User: Here is the target, a tail assembly chaperone from Paenibacillus, or possibly one domain of it: MTTKFDVKALREKALQTDDIKHGSVYVEEWDAEFPVRSLSGKGLKDVLTKSKNAKGERDEIRMSLLAAIVGCADETGTRVFDDTDLAVFESDSKSAAPILKIGKAVLELSALSDGAKADAKKS

And here is the starting design, a 68-residue minibinder: SSSAASNMSEEEQFILFLYLLRIISEELEEEDRRARGGRPATEAEKMAVFFRAMRQAWDAVDEFLENN

Computed backbone of the complex, before any changes:
Amino acid sequence: MTTKFDVKALREKALQTDDIKHGSVYVEEWDAEFPVRSLSGKGLKDVLTKSKNAKGERDEIRMSLLAAIVGCADETGTRVFDDTDLAVFESDSKSAAPILKIGKAVLELSALSDGAKADAKKS
Amino acid sequence: SSSAASNMSEEEQFILFLYLLRIISEELEEEDRRARGGRPATEAEKMAVFFRAMRQAWDAVDEFLENN
């Protein structure tokens, strides 16, 4: 008596199911709405590894900037920003608040449960 | 990761961080809402609460790793 699992069918279902969550965030300072998506496995690795400071410590601001760069993308995965824009957003020429709003949205979407989405919808 | 407690990959740590970030954010937003007494949060206040939650979530991940 063995539990019958069709390993090939399960693998195929997991690989083909679109499990990326999508949303948008309005950035008042730029008067524009930006698409956001939850971080993929590759996106998680990129954000984690690139967000460490020169001492190898985690940097929450840099993490949010990278989340914005990686996760600000349309349904097809086409990004609005690219990795070279990190230096721009860390520079004195840009305010941190607008891009951090996008990073917050990406990180929250990456961690969401359905209950939180229902609450956000009602506000 | 460090020495003997390094059974958790960086990806697993980040997934745990995201889980904790969600829980801690809800708690801190609720506390901040009560402290504001019904006044709507400004964007600066929302962002401050979020970064506070990020710091606490990473601290919790680090504590878990230290104890295992």
């Amino acid at each position: 008596m063995t539990t019958k699992f069709d390993v090939k069918a399960l693998r195929e279902k997991a690989l083909q199911t679109d499990d990326i969550k999508h949303g948008s965030v309005y950035v008042e300072e730029w008067d524009a709405e930006f698409p956001v998506r939850s971080l993929s496995g590759k996106g998680l690795k990129d954000v984690l590894t690139k967000s460490k400071n020169a001492k190898g410590e985690r940097d929450e601001i840099r993490m949010s900037l990278l989340a914005a760069i990686v996760g600000c993308a349309d349904e097809t995965g086409t990004r609005v920003f690219d990795d070279t824009d990190l230096a721009v957003f860390e520079s004195d020429s840009k305010s941190a608040a607008p891009i951090l709003k996008i990073g917050k949205a990406v990180l929250e979407l990456s961690a969401l449960s359905d209950g939180a989405k229902a609450d956000a919808k009602k506000s | 990761s460090s020495s003997a407690a390094s059974n958790m990959s960086e990806e697993e740590q980040f997934i745990l961080f995201l889980y904790l970030l969600r829980i801690i954010s809800e708690e801190l937003e609720e506390e901040d809402r009560r402290a504001r007494g019904g006044r709507p949060a400004t964007e600066a206040e929302k962002m401050a609460v979020f970064f506070r939650a990020m710091r606490q979530a990473w601290d919790a991940v680090d504590e878990f790793l230290e104890n295992n």

Where do they meet?

Reply: The binder's second and third helices lie against a mostly helical site. Target Leu44, Leu48, Met63, Leu100, Leu107 and Ala111 offer nonpolar surface, bordered by charged residues such as Lys52, Arg58, Glu60, Lys104 and Glu108. Every structure here is predicted, and every binding outcome is inferred from those predictions rather than measured.

User: Taking that design as the running best, what do the binder mutations Phe51→Thr and Trp58→Tyr do?

Reply: They are predicted to diminish binding sharply. In the third helix, Phe51 covers target Glu60, Ile61 and Leu100, while Trp58 rests against target Arg58, Glu60 and Met63. The variant has no reliable placement, perhaps because both replacements offer less nonpolar surface.

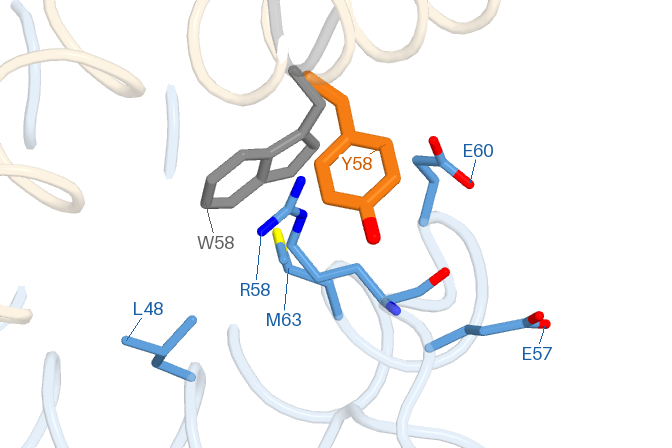
Trp58→Tyr, overlaid on the earlier pose near target Arg58, Glu60 and Met63, with the old side chain gray, the new one orange and target residues blue. Dashes in these pictures mark polar contacts in a single prediction; the text counts only contacts that most of the models share.

User: What about Arg22→Trp with Met47→Trp?

Reply: The calculation disfavors the pair. Arg22, in the second helix, touches target Ala111 and hydrogen-bonds to Ser113; Met47, in the third, lies against target Leu100, Lys101 and Lys104. Rigid indoles may fit poorly where flexible chains sit, though the variant's pose is too uncertain to tell.

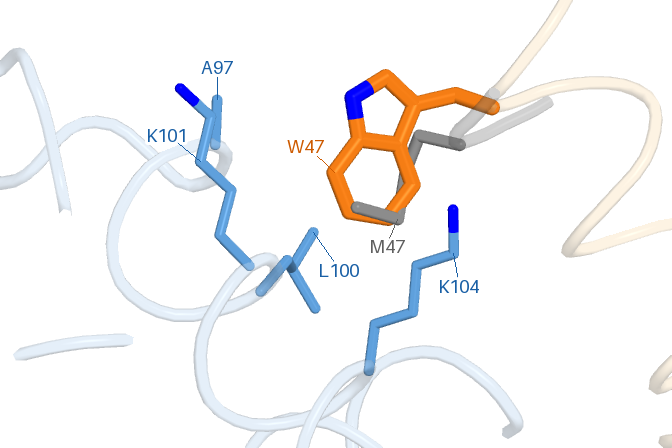
Met47→Trp beside target Ala97, Leu100, Lys101 and Lys104.

User: And Leu21→Ile with Glu29→Asp?

Reply: This round is predicted to diminish binding. Leu21 only grazes target Leu107, and Glu29 sits near the like-charged target Glu108. Neither replacement keeps a consistent contact. Moving away from a like charge might seem helpful, so the contacts leave this unexplained.

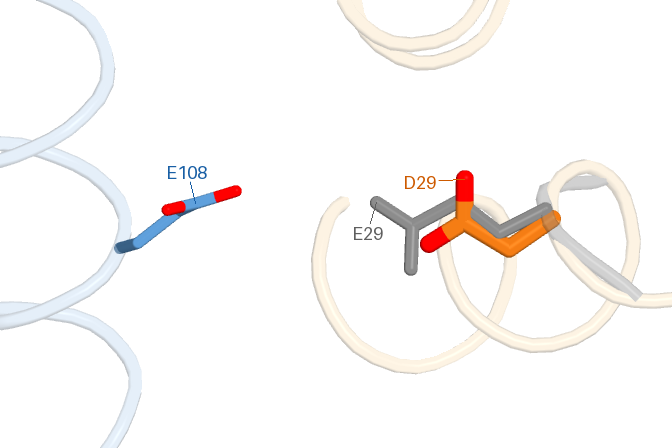
Glu29→Asp near target Glu108.

User: How do Glu10→Val and Leu18→Phe fare?

Reply: They are strongly disfavored by the calculation, which cannot settle on a pose. Both sit in the second helix. Glu10 touches target Leu48 and forms a salt bridge with Lys52, which valine cannot do. Leu18 meets target Ala111, where a ring may be too bulky.

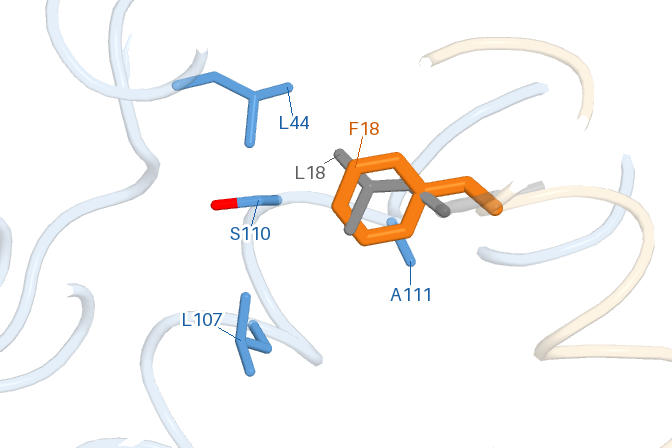
Leu18→Phe beside target Leu44, Leu107, Ser110 and Ala111.

User: Next is Glu11→Gln with Leu21→Ile.

Reply: The calculation disfavors it and leaves the placement uncertain. Glu11 lies against target Lys45, so removing its charge may cost some attraction. But isoleucine, which suits helices less than leucine, has now appeared at position 21 in both losing variants that test that site, so it could also be responsible.

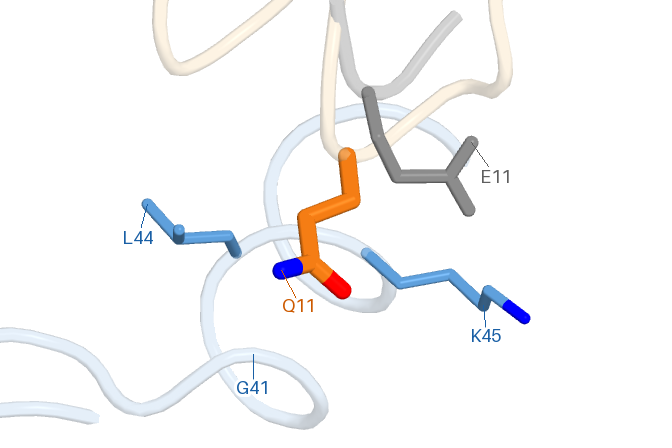
Glu11→Gln near target Gly41, Leu44 and Lys45.

User: What happens with Glu10→Tyr and Asp62→Trp?

Reply: Together they are predicted to diminish binding greatly. The original acids pair with target Lys52 and Arg58, respectively, both in loops. Neutral rings cannot make those salt bridges, which may be why no dependable pose emerges.

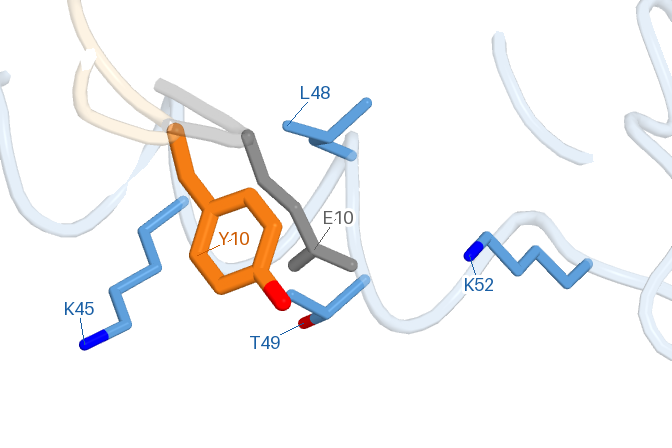
Glu10→Tyr near target Lys45, Leu48, Thr49 and Lys52.

User: And Phe14→Tyr with Phe50→Ile?

Reply: The calculation heavily disfavors them. Phe14 nestles among target Leu44, Val47 and Met63, and Phe50 lies along target Lys104 and Leu107. The new contacts are uncertain, but a hydroxyl may be costly to bury in the first spot, and isoleucine may cover too little of the second.

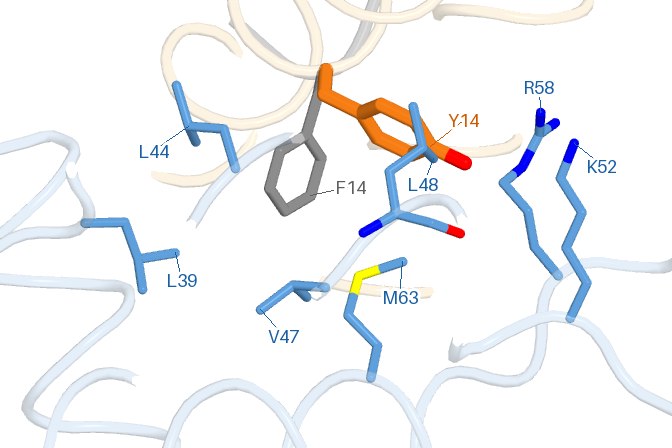
Phe14→Tyr, overlaid on the earlier pose, near target Leu44, Val47, Leu48 and Met63.

User: What of Phe50→Gln with Asp62→Trp?

Reply: These are predicted to diminish binding steeply, with no trustworthy pose. Glutamine puts a polar group where a ring meets target Leu107, and tryptophan again removes the charge facing target Arg58. Either could account for the loss.

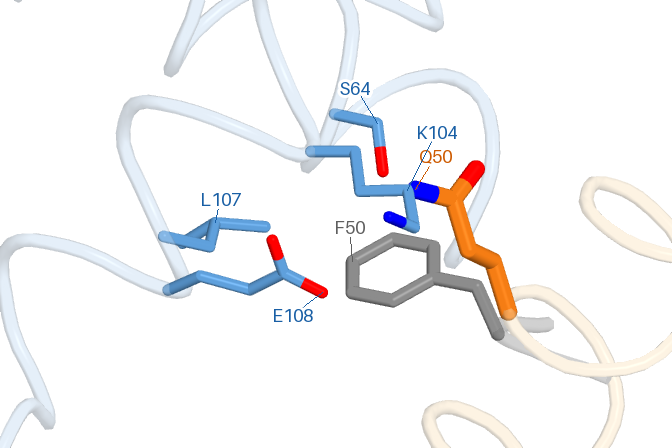
Phe50→Gln, overlaid on the earlier pose, near target Ser64, Lys104, Leu107 and Glu108.

User: How about Glu10→Arg and Phe50→Leu?

Reply: This pair is strongly disfavored by the calculation and cannot be placed reliably. Arginine would bring a positive charge toward target Lys52. Leucine keeps position 50 nonpolar but lacks the broad, flat face that may matter against target Lys104 and Leu107.

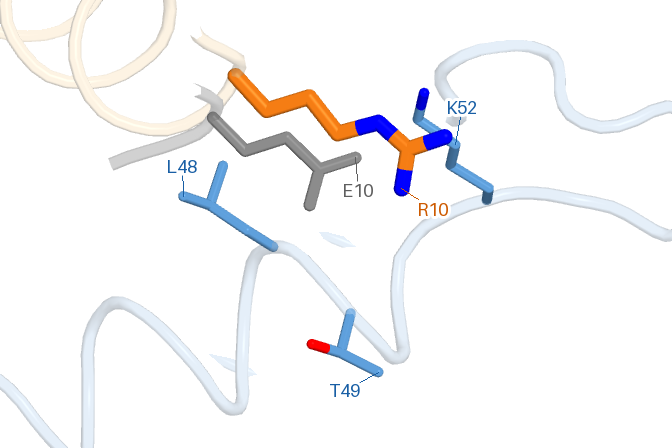
Glu10→Arg near target Leu48, Thr49 and Lys52.

User: What do Ser25→Lys and Arg55→His do?

Reply: They are predicted to boost binding, and the variant becomes the running best. Ser25, in the second helix, has no lasting contact, whereas lysine reaches target Glu108 and forms a salt bridge. Arg55, in the third, merely brushes target Glu60, whereas histidine rests against it and makes a hydrogen bond. Binder Phe50 also gains contact with target Glu108, while binder Phe51 loses target Glu60. Engaging these acids plausibly helps, though the credit cannot be divided.

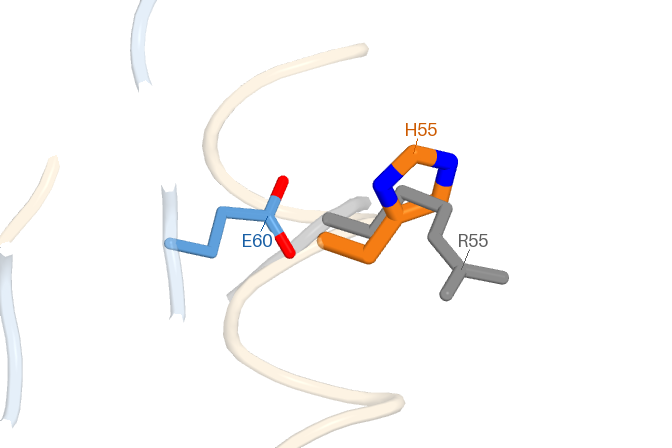
Arg55→His beside target Glu60.

User: Building on that, what about Met47→Leu and Met54→Phe?

Reply: The calculation favors them, so both carry forward in a new running best. Leu47 keeps methionine's contacts with target Leu100, Lys101 and Lys104 and adds Ala97. Phe54, further along the third helix, meets the same target Glu60, Met63 and Leu107 as before. Binder Phe14 picks up target Leu39, and binder Phe51 lets go of target Ile61. Less flexible nonpolar side chains may fill these spaces more snugly.

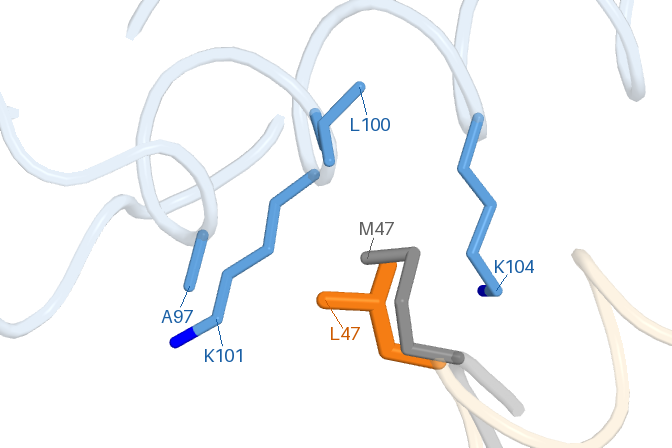
Met47→Leu beside target Ala97, Leu100, Lys101 and Lys104.

User: And Glu10→Asn with Leu18→Pro?

Reply: That round is predicted to diminish binding severely, leaving the pose unresolved. Asparagine gives up the salt bridge to target Lys52. Proline lacks a backbone NH and probably distorts the helix where Leu18 meets target Ser110 and Ala111.

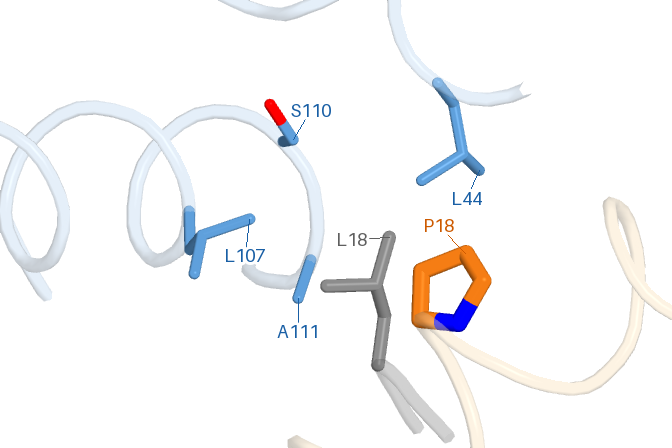
Leu18→Pro near target Leu44, Leu107, Ser110 and Ala111.

User: How do Leu21→Phe and Leu47→Gln compare?

Reply: They are heavily disfavored by the calculation, with no clear placement. A ring may crowd position 21, where leucine just skims target Leu107. Glutamine brings an amide to the surface formed by target Ala97, Leu100 and the hydrocarbon stems of Lys101 and Lys104, which likely prefers a nonpolar partner.

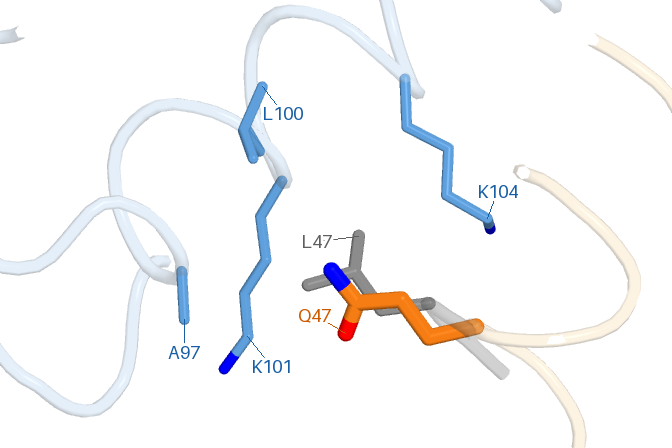
Leu47→Gln near target Ala97, Leu100, Lys101 and Lys104.

User: What about Leu47→Ala with Asp62→Glu?

Reply: The pair is predicted to diminish binding sharply. Alanine is probably too short to span leucine's patch around target Leu100. Glutamate keeps the charge, but without a credible pose it is unclear whether the longer chain still pairs with target Arg58.

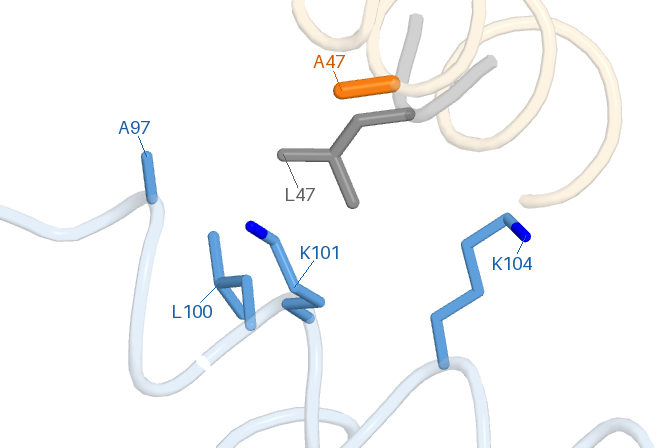
Leu47→Ala near target Ala97, Leu100, Lys101 and Lys104.

User: And Phe54→Met with His55→Ser?

Reply: The calculation disfavors this combination. Methionine retains target Glu60 and Leu107 but misses Met63, and serine hardly reaches target Glu60, losing histidine's hydrogen bond. Binder Phe51 regains target Ile61, while binder Phe14 loses target Leu39. The result suggests that the ring at 54, the hydrogen bond at 55, or both are useful.

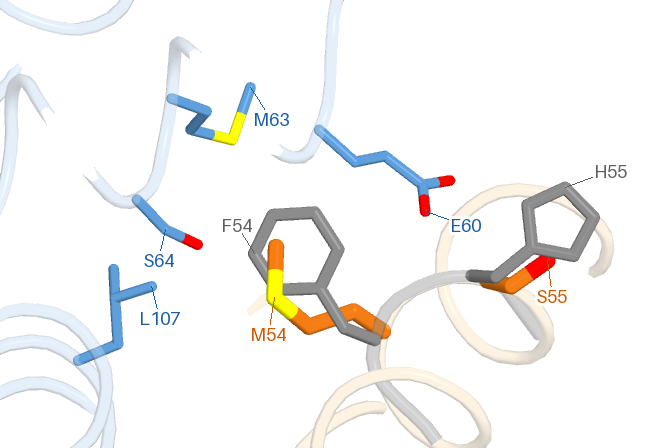
Phe54→Met and His55→Ser near target Glu60, Met63, Ser64 and Leu107.

User: What comes of Glu10→Met and Arg22→Lys?

Reply: They are predicted to diminish binding greatly. Methionine touches target Leu48 but forfeits the salt bridge with Lys52. Lysine loses arginine's hydrogen bond to target Ser113 and only brushes Ala111. Binder Trp58 also loses target Glu60, and a new salt bridge from binder Glu11 to target Lys45 apparently does not compensate.

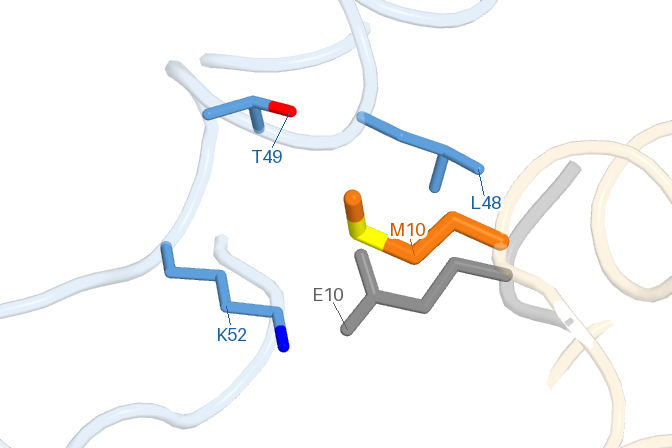
Glu10→Met near target Leu48, Thr49 and Lys52.

User: How about Leu18→Ala and Leu20→Asn?

Reply: The calculation favors them, making this the running best. Ala18 keeps target Ala111 but drops Ser110, and position 20 has no persistent target contact before or after. Binder Leu21 and Lys25 now reach target Leu112, and binder Phe51 reaches target Lys104, while binder Phe14 leaves target Leu39, Val47 and Met63. A smaller residue at 18 may let the second helix settle differently, but its effect cannot be separated from that of Asn20.

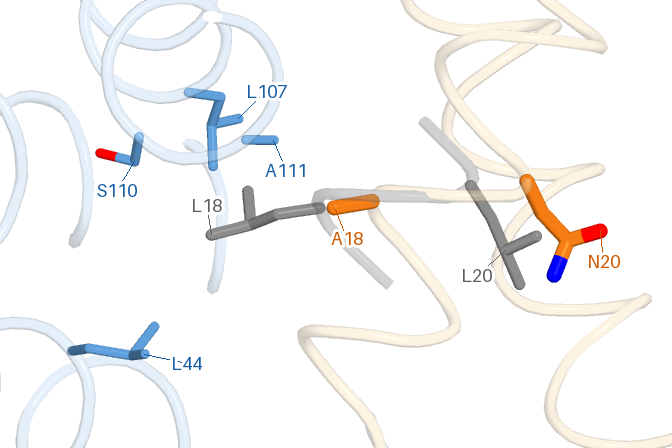
Leu18→Ala and Leu20→Asn, shown with target Leu44, Leu107, Ser110 and Ala111.

User: And Leu47→Arg with Asp62→Asn?

Reply: These are strongly disfavored by the calculation, and the pose becomes unreliable. Arginine would trade leucine's nonpolar contact for a positive charge beside target Lys101 and Lys104. Asparagine resembles aspartate in shape but lacks the charge for a salt bridge with target Arg58.

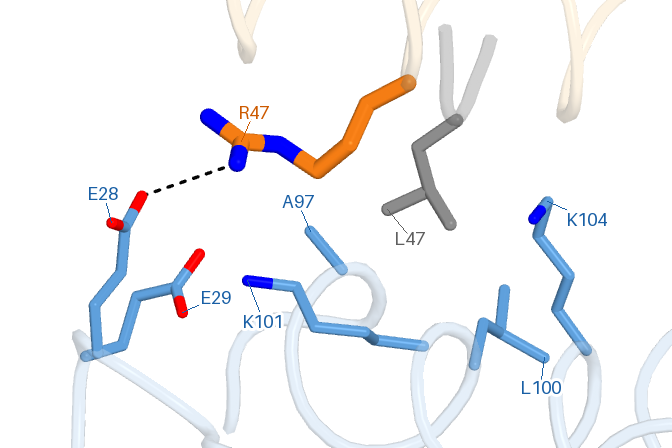
Leu47→Arg near target Ala97, Leu100, Lys101 and Lys104.

User: What do Gln13→Glu and Phe54→Tyr do?

Reply: They are predicted to leave binding about the same, so the running best stands. Gln13, in the second helix, grazes target Arg58, and glutamate forms a salt bridge there. Tyr54 keeps target Glu60 and Leu107 and hydrogen-bonds to the Glu60 backbone, but loses Met63. Binder Glu10 adds a hydrogen bond to target Thr49. The cost of shedding water from polar groups may offset these gains.

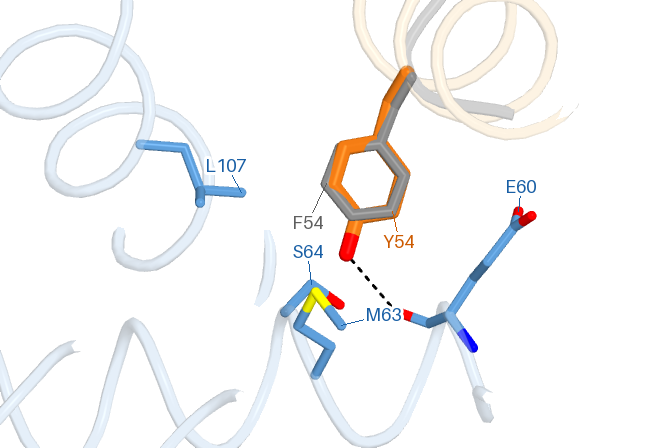
Phe54→Tyr near target Glu60, Met63, Ser64 and Leu107.

User: Which design is best overall?

Reply: The one carrying Leu18→Ala, Leu20→Asn, Ser25→Lys, Met47→Leu, Met54→Phe and Arg55→His. The calculation favors it over the start by a wide margin and models its interface with confidence.

Its sequence is: SSSAASNMSEEEQFILFAYNLRIIKEELEEEDRRARGGRPATEAEKLAVFFRAFHQAWDAVDEFLENN

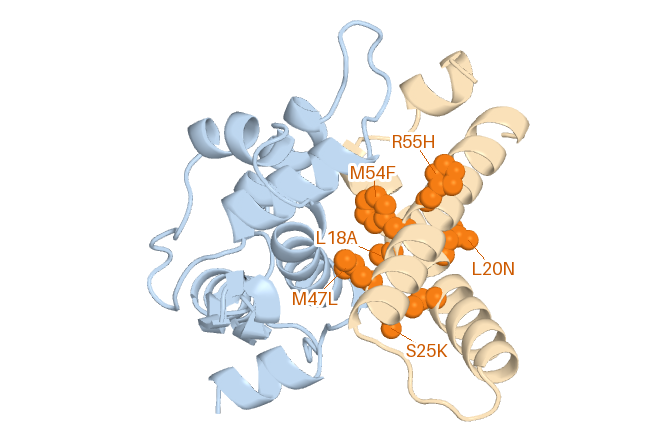
The final complex, with the target pale blue, the binder pale orange and side chains that differ from the start as orange spheres.

User: So what does this target want from a binder?

Reply: Mutations came in pairs, so advice on single positions is inference. The predictions favor a nonpolar face on the binder's third helix: Leu47 against target Ala97, Leu100, Lys101 and Lys104; Phe50 and Phe51 around target Lys104; and Phe54 and Trp58 over target Glu60 and Met63. On the second helix, they favor Phe14 against target Leu44, Leu48 and Ala111, a small residue at 18, and Leu21, Arg22 and Lys25 around target Leu112, with Arg22 hydrogen-bonding to its backbone.

At the rim, they favor binder Glu10 and Asp62 paired with target Lys52 and Arg58, and binder His55 hydrogen-bonded to target Glu60. They disfavor variants that remove those acids, replace the ring at 50, put phenylalanine or proline at 18, or make 47 tiny, very bulky, polar or positively charged.